Residue by Residue: A Minibinder on a Bacterial Four Helix Bundle Protein

Our target today is a four helix bundle protein from bacteria.

Target sequence: MKITKFQDLEIWQLAIDLVILVYKLSNGVKFTRDFGLRDQVRRAVVSIVSNIAEGFEMNNNNDFIRFLRIAKGSTGEVKTQLIIAWRLNYISEAEFKDVLAKLDMLSLKIGKFISYLLSKRKNKEFTTR

Starting minibinder, our first working design: SEDEELKETAKQIIKLIKKSLKAVKEARALDPDGSMKDHLNKLVRVLKRARRKAQSIIDAIDS

Predicted structure:
């Protein structure tokens, strides 16, 4: 297990909160009728939490980094799908700005955690040269 | 100590998993059609496996 700082748990907590937020947003009257977009965004936001948890299960940093990269990609999918929802007037500008800020913060924190894990791996690889 | 820090981290992960399982119950309530049932079931399985790993870390330190 390679959880080394309290802030690394923040990505898990924020991802959990985003699941509920996206489910509530996608239950809006107009949004819930677009089954395709609703199901896609729900699947993508759940994937963020699933990949963080699955990465934690792994016994090595390389696999953890791989799952974290998938989770980071899923934040981008949710963002794209919510941009579409906002352009279709399924969610308000205030709702969109709020969820977008949370997604951008999560994506940044996952990226910083990946960089931290890479720096630990790079030091070991350099030593074994 | 490094063991005490690891044990505390594992306890916090268990707390987050409990919050995540509560969030899944809420998501199921928001999905009455069950369109996401299989994906939510998979998430529960992953969360339960992660909980078992976190608990085994605590147990190993306490032994």
């Amino acid at each position: 297990m390679k959880i080394t700082k309290f802030q690394d748990l923040e990505i898990w907590q924020l991802a959990i909160d985003l699941v509920i937020l996206v489910y509530k947003l996608s239950n809006g009257v107009k949004f819930t009728r677009d089954f395709g977009l609703r199901d896609q965004v729900r699947r993508a936001v759940v994937s963020i939490v699933s990949n963080i948890a699955e990465g934690f299960e792994m016994n090595n940093n390389n696999d953890f980094i791989r799952f974290l990269r998938i989770a980071k990609g899923s934040t981008g999918e949710v963002k794209t799908q919510l941009i579409i929802a906002w352009r279709l007037n399924y969610i308000s500008e205030a709702e969109f700005k709020d969820v977008l800020a949370k997604l951008d913060m999560l994506s940044l924190k996952i990226g910083k955690f990946i960089s931290y894990l890479l720096s630990k791996r790079k030091n070991k690889e350099f030593t074994t040269r | 100590s490094e063991d005490e820090e690891l044990k505390e981290t594992a306890k916090q992960i268990i707390k987050l998993i409990k919050k995540s399982l509560k969030a899944v119950k809420e998501a199921r309530a928001l999905d009455p059609d069950g369109s996401m049932k299989d994906h939510l079931n998979k998430l529960v399985r992953v969360l339960k496996r992660a909980r078992r790993k976190a608990q085994s870390i605590i147990d190993a330190i306490d032994s």

Every structure here is a computed model, and whether a mutation helps, hurts or leaves binding alone is also a computed judgment, not a measurement.

Trial 1. We score the S35->K + L43->N variant, and the verdict is strongly detrimental to predicted binding. In the working design, S35 sits in the loop between the binder's helices and hydrogen-bonds to the target's D39. L43, on helix 2, packs against the target's V46, V49 and S50. With both mutations in, the model no longer settles on a trustworthy placement, so there are no new contacts to read. Asparagine is polar where leucine was greasy, which probably suits that valine-lined patch poorly, but the pair can't be split. The working design stays as it was.

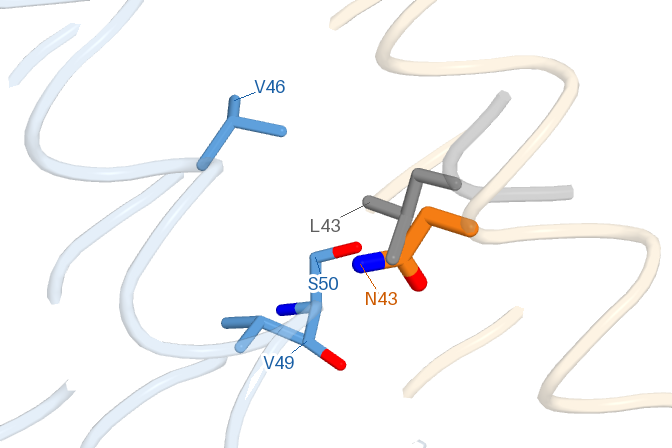
Close-up of L43->N beside the target's V46, V49 and S50, with the old side chain gray, the new one orange and the target's residues blue. Each close-up shows one of several predicted models, with close polar atoms joined by dashes; the description keeps to bonds found in a majority of the models.

Trial 2. In the A23->S + L43->K variant, the bond with the target is predicted to be much weaker than in the working design. A23 is on helix 1, against the target's I20, and L43 is the same leucine we just met. Again the modelled complex loses its definite arrangement. A lysine brings a charge to a greasy patch, and that likely costs something. The serine is a smaller change, though it adds a polar group beside an isoleucine, and we can't say how much each contributes. Neither mutation is carried forward.

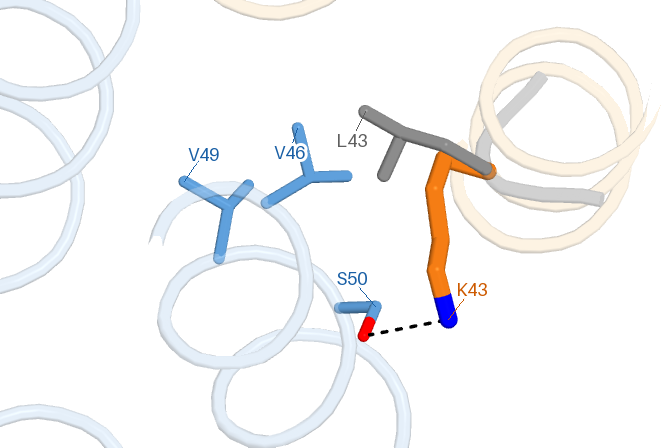
Close-up of L43->K beside the target's V46, V49 and S50.

Trial 3. Carrying A23->S + S35->H, the binder forms an interaction predicted to be weaker than that of the working design. The loss is plain rather than large. Before the change, A23 packs on the target's I20 and S35 hydrogen-bonds to the target's D39. Afterwards the model offers no reliable pose, so neither contact can be followed. Histidine is much bulkier than serine, which may be awkward in this loop, but the alanine changed too, so the blame stays shared. We keep the working design.

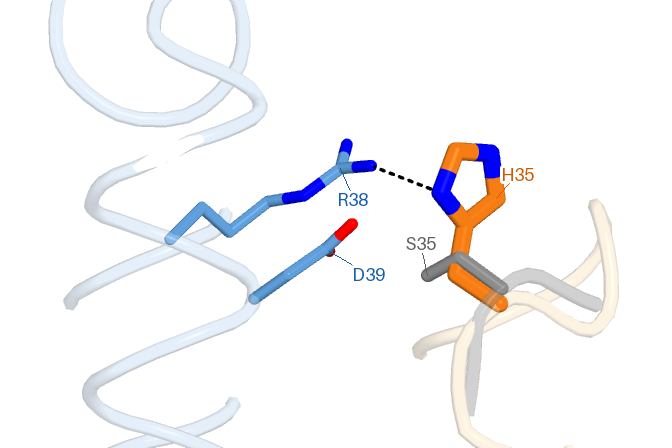
Close-up of S35->H beside the target's R38 and D39.

Trial 4. An entry for S35->D, on its own this time: the variant is predicted to bind the target less tightly than the working design, again by a plain margin. Now the loop position is isolated. Serine is small and uncharged, and it hydrogen-bonds to the target's D39. Aspartate would bring a negative charge towards a residue that is already negative, and that repulsion is a reasonable suspect. The model gives no dependable placement to check it against. S35 stays.

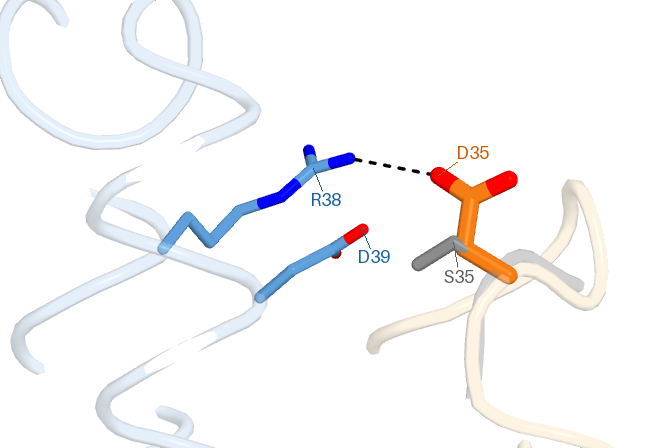
Close-up of S35->D beside the target's R38 and D39.

Trial 5. We compute L47->Y + R49->N against the working design, and the outcome is strongly negative for predicted binding. Both residues are on helix 2. L47 packs on the target's W12, while R49 packs on the target's E57 and forms a salt bridge with it. In the variant, the binding arrangement becomes too uncertain to interpret. Asparagine has no charge to offer E57, so losing that salt bridge probably hurts. What the tyrosine does is hidden behind it. Both mutations are dropped.

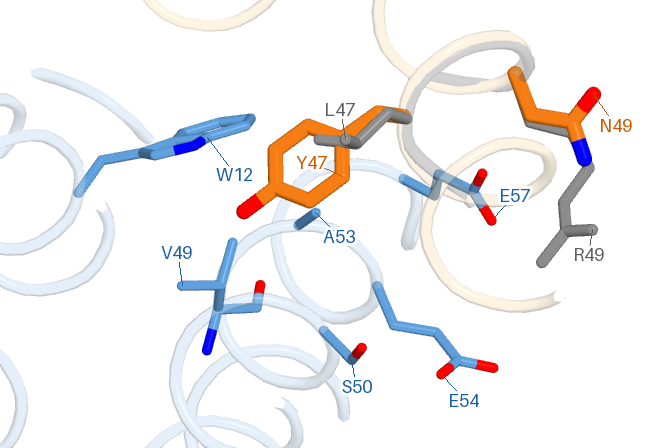
Close-up of L47->Y + R49->N, the variant laid onto the earlier design's pose, with the target's W12, V49, S50, A53, E54 and E57.

Trial 6. We score the R49->H variant alone, and the verdict is strongly detrimental to predicted binding. This one isolates the arginine. R49 reaches the target's E57 with a full positive charge. Histidine is shorter and mostly uncharged at neutral pH, so it is a poor stand-in for that salt bridge. That fits the asparagine result as well, although the model again shows no well-defined pose. The arginine stays in the working design.

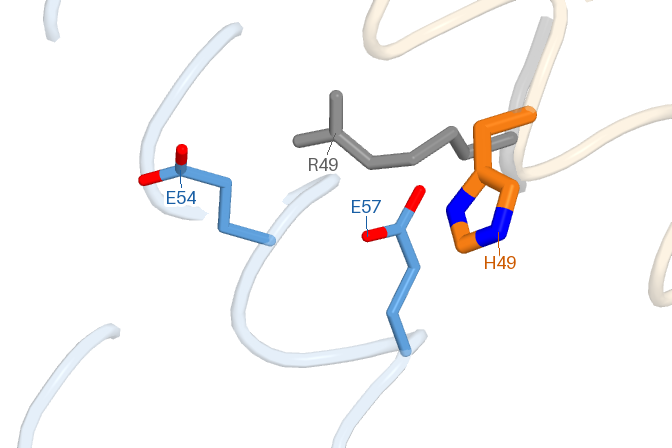
Close-up of R49->H beside the target's E54 and E57.

Trial 7. In the H39->N variant, the bond with the target is predicted to be stronger than in the working design, by a plain margin. H39 is on helix 2, where it packs on the target's R43 and hydrogen-bonds to it. N39 gives up that hydrogen bond but rests against both R43 and V46 of the target. Over in the loop, S35 gains a hydrogen bond to the target's R38. One possible reason is charge: histidine can carry some positive charge, which is unwelcome next to an arginine, and asparagine carries none. N39 is carried forward, and this variant becomes the working design.

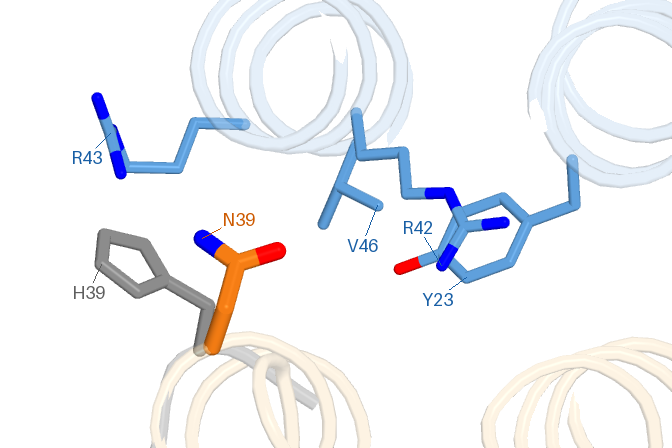
Close-up of H39->N beside the target's Y23, R42, R43 and V46.

Trial 8. Carrying T9->Y + E26->I, the binder forms an interaction predicted to be much stronger than that of the working design. Both positions are on helix 1. T9 only packs on the target's I3. Y9 packs on the target's F6, D8, L9 and F56, and it hydrogen-bonds to D8. E26 packs on the target's I20 and has a salt bridge with K24. I26 keeps the packing and loses the salt bridge. There are small costs elsewhere: I13 no longer packs on the target's I3, and L30's backbone lets go of N27. Tyrosine offers both a broad ring and a polar hydroxyl, which plausibly suits this mixed surface. Still, the two mutations arrive together, so the gain belongs to the pair. Both are carried forward.

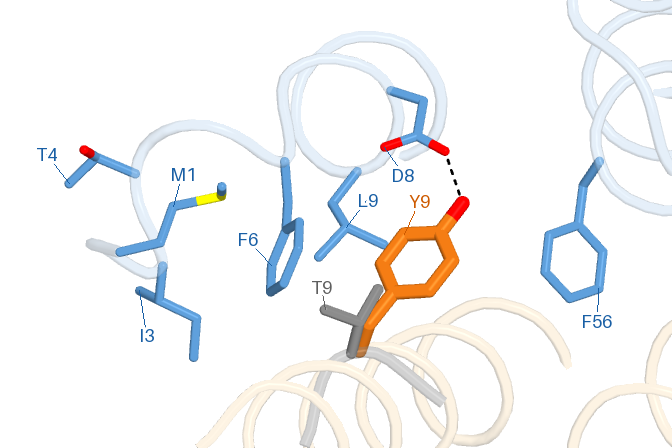
Close-up of T9->Y beside the target's M1, I3, T4, F6, D8, L9 and F56.

Trial 9. An entry for I13->F: the variant is predicted to bind the target far less tightly than the working design. I13, on helix 1, packs on the target's L9, W12 and F56. So does F13. The binder's L47 even picks up packing on W12. The contacts, then, don't explain the drop. Phenylalanine is larger than isoleucine, and a crowded fit is possible, but that is only a guess. I13 stays.

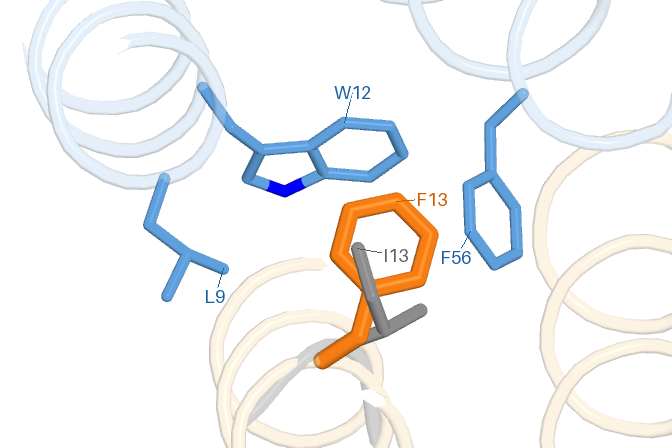
Close-up of I13->F beside the target's L9, W12 and F56.

Trial 10. We compute N39->Y against the working design, and the outcome is flat for predicted binding. N39 now makes only light contact with the target's R43 and V46. Y39 packs more firmly on R43 but leaves V46, and S35 loses its hydrogen bond to the target's R38. The better packing and the lost hydrogen bond may roughly cancel. With no predicted gain, the tyrosine isn't adopted and N39 remains.

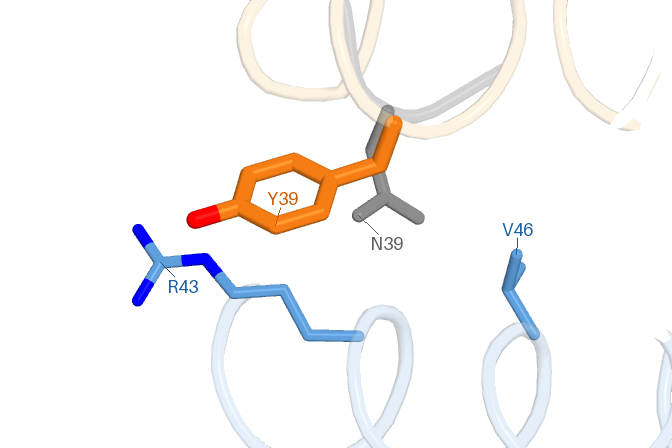
Close-up of N39->Y beside the target's R43 and V46.

Trial 11. We score the Y9->E variant, and the verdict is strongly detrimental to predicted binding. Y9 packs on the target's F6, D8, L9 and F56 and hydrogen-bonds to D8. E9 keeps none of that and manages only a faint contact with the target's K5. I13 also loses its packing on L9. Glutamate has no ring to lay on the greasy residues, and its negative charge is a poor match for D8. Y9 stays in the working design.

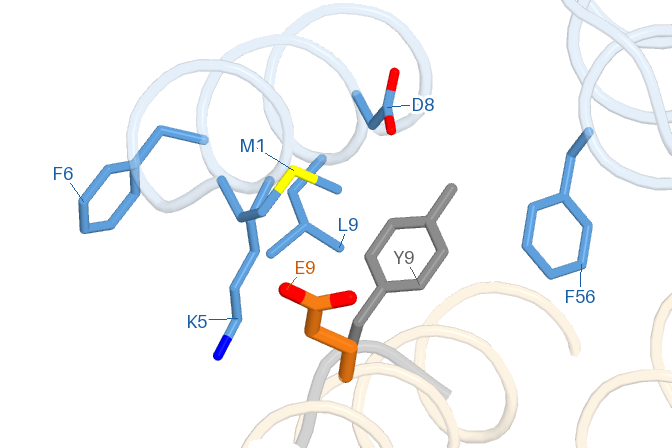
Close-up of Y9->E beside the target's M1, K5, F6, D8, L9 and F56.

Trial 12. In the Y9->F + N39->S variant, the bond with the target is predicted to be much weaker than in the working design. F9 still packs on the target's D8, L9 and F56, and it adds I3, but it loses F6 and the hydrogen bond to D8. S39 keeps the same light touch on R43 and V46 that N39 had. Phenylalanine is tyrosine without the hydroxyl, so the missing hydrogen bond is a natural suspect. With two mutations made at once, it remains a suspect. Neither is kept.

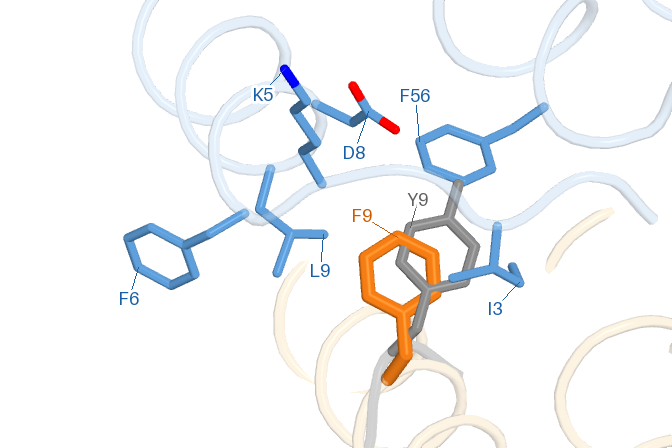
Close-up of Y9->F beside the target's I3, K5, F6, D8, L9 and F56.

Trial 13. Carrying L30->D, the binder forms an interaction predicted to be much weaker than that of the working design. L30, near the end of helix 1, packs on the target's Y23, K24 and N27, and its backbone hydrogen-bonds to R42. D30 makes a salt bridge with R42 and a hydrogen bond to N27, but the packing is gone. In the loop, S35 loses its hydrogen bond to R38 and M36 its packing on D39. It seems the new polar contacts don't repay the lost greasy bulk. L30 stays.

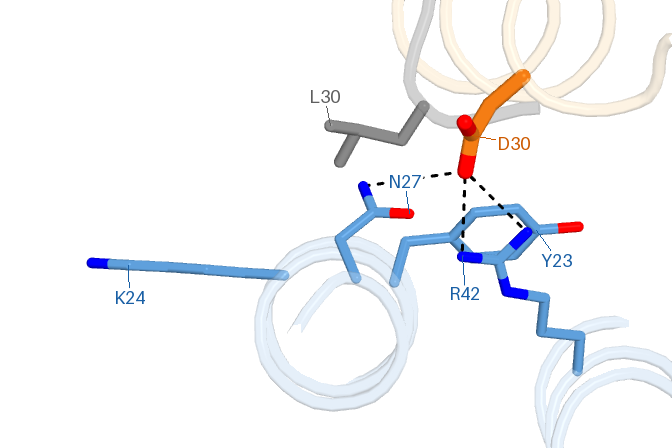
Close-up of L30->D beside the target's Y23, K24, N27 and R42.

Trial 14. An entry for L40->F: the variant is predicted to bind the target far less tightly than the working design. L40, on helix 2, only grazes the target's Y23 and V46. The phenylalanine version has no pose we can rely on. Such light contacts don't account for so large a drop. The extra size of the ring may be a problem, but nothing here confirms it. L40 is retained.

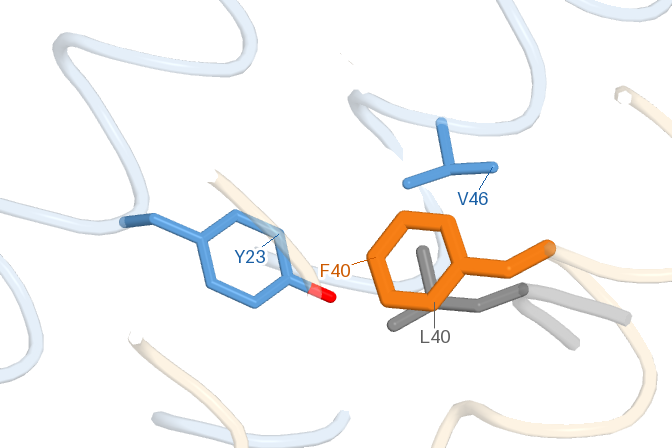
Close-up of L40->F beside the target's Y23 and V46.

Trial 15. We compute E5->I against the working design, and the outcome is strongly negative for predicted binding. E5 is near the start of helix 1 and has just a slight contact with the target's F6. Isoleucine removes a negative charge and adds a greasy side chain, yet the model can't place the variant with any confidence. The contacts leave this result unexplained. E5 stays.

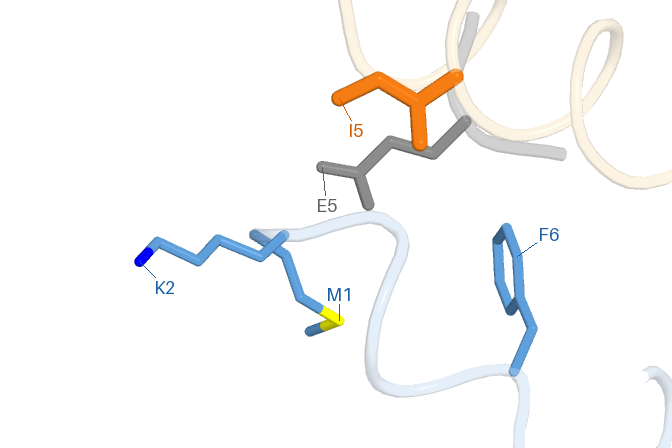
Close-up of E5->I, the variant laid onto the earlier design's pose, with the target's M1, K2 and F6.

Trial 16. We score the L16->I variant, and the verdict is beneficial for predicted binding, by a plain margin. The binder's L16 is on helix 1, packed on the target's L9, W12 and Q13. The new isoleucine keeps all three and adds packing on the target's own I16. The two side chains are equally greasy and equal in size but branch differently, so a better fit of shape is the likely reason. This mutation is carried forward into the working design.

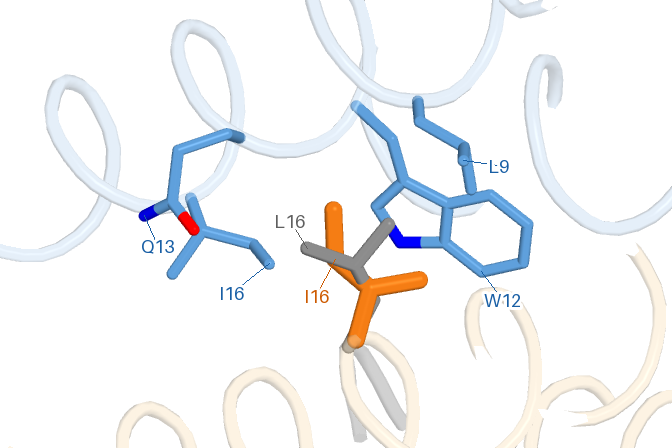
Close-up of L16->I beside the target's L9, W12, Q13 and I16.

Trial 17. In the L30->A variant, the bond with the target is predicted to be much weaker than in the working design. A30 keeps the backbone hydrogen bond to the target's R42 but loses the packing on Y23 and K24. Elsewhere, the binder's I16 loses its packing on the target's Q13 and I16, and D33 loses its salt bridge with R38. Alanine is probably too small to fill leucine's place, which agrees with the aspartate result: both give up the greasy bulk. L30 stays, and the working design is unchanged.

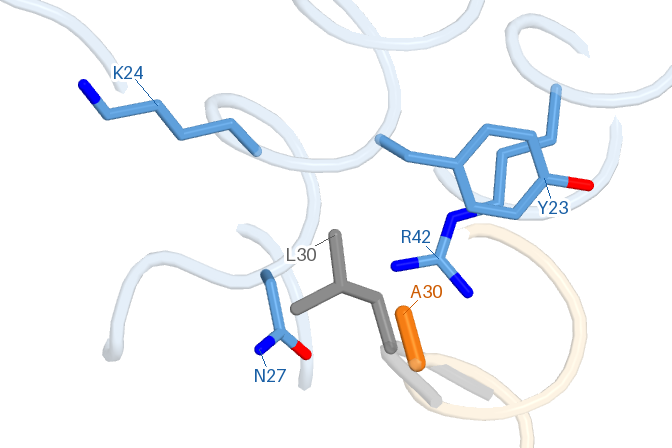
Close-up of L30->A beside the target's Y23, K24, N27 and R42.

So the overall best is the design from trial 16, carrying T9->Y, L16->I, E26->I and H39->N, and it is predicted to bind far more strongly than the starting minibinder.

Final sequence: SEDEELKEYAKQIIKIIKKSLKAVKIARALDPDGSMKDNLNKLVRVLKRARRKAQSIIDAIDS

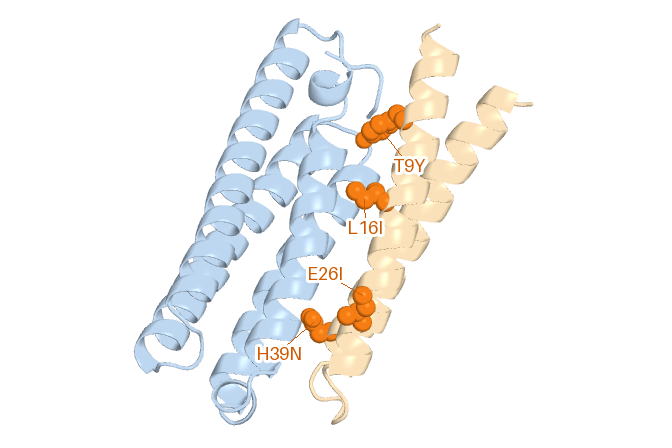
The whole final complex, with the target pale blue, the binder pale orange, and the side chains that differ from the start shown as orange spheres.

What does this target want from a binder? The predictions favor a greasy face on helix 1. There, I13, I16 and I17 cover the target's L9 and W12, and I26 packs on I20. Shape matters: isoleucine beats leucine at 16, and phenylalanine fails at 13. At 30, keep a leucine against Y23 and K24, since neither a charge nor a small alanine replaces it.

At 9, the predictions favor tyrosine, with its ring on F56 and its hydroxyl near D8. Glutamate clearly fails there, while the case against phenylalanine is clouded by a second mutation. On helix 2, a greasy L43 looks right for V46 and V49, though both polar replacements came with partners. R49 should keep its positive charge for E54 and E57.

In the loop, S35 is best left small and uncharged near R38 and D39. Aspartate alone is worse there, and histidine and lysine were tried only in company. Position 39 is more forgiving: asparagine improves on histidine, and tyrosine does about as well as asparagine. Avoid changing E5 to isoleucine or L40 to phenylalanine, even though the contacts don't tell us why. In the final model E5 does form a salt bridge with the target's K5, which is one more reason to leave it alone.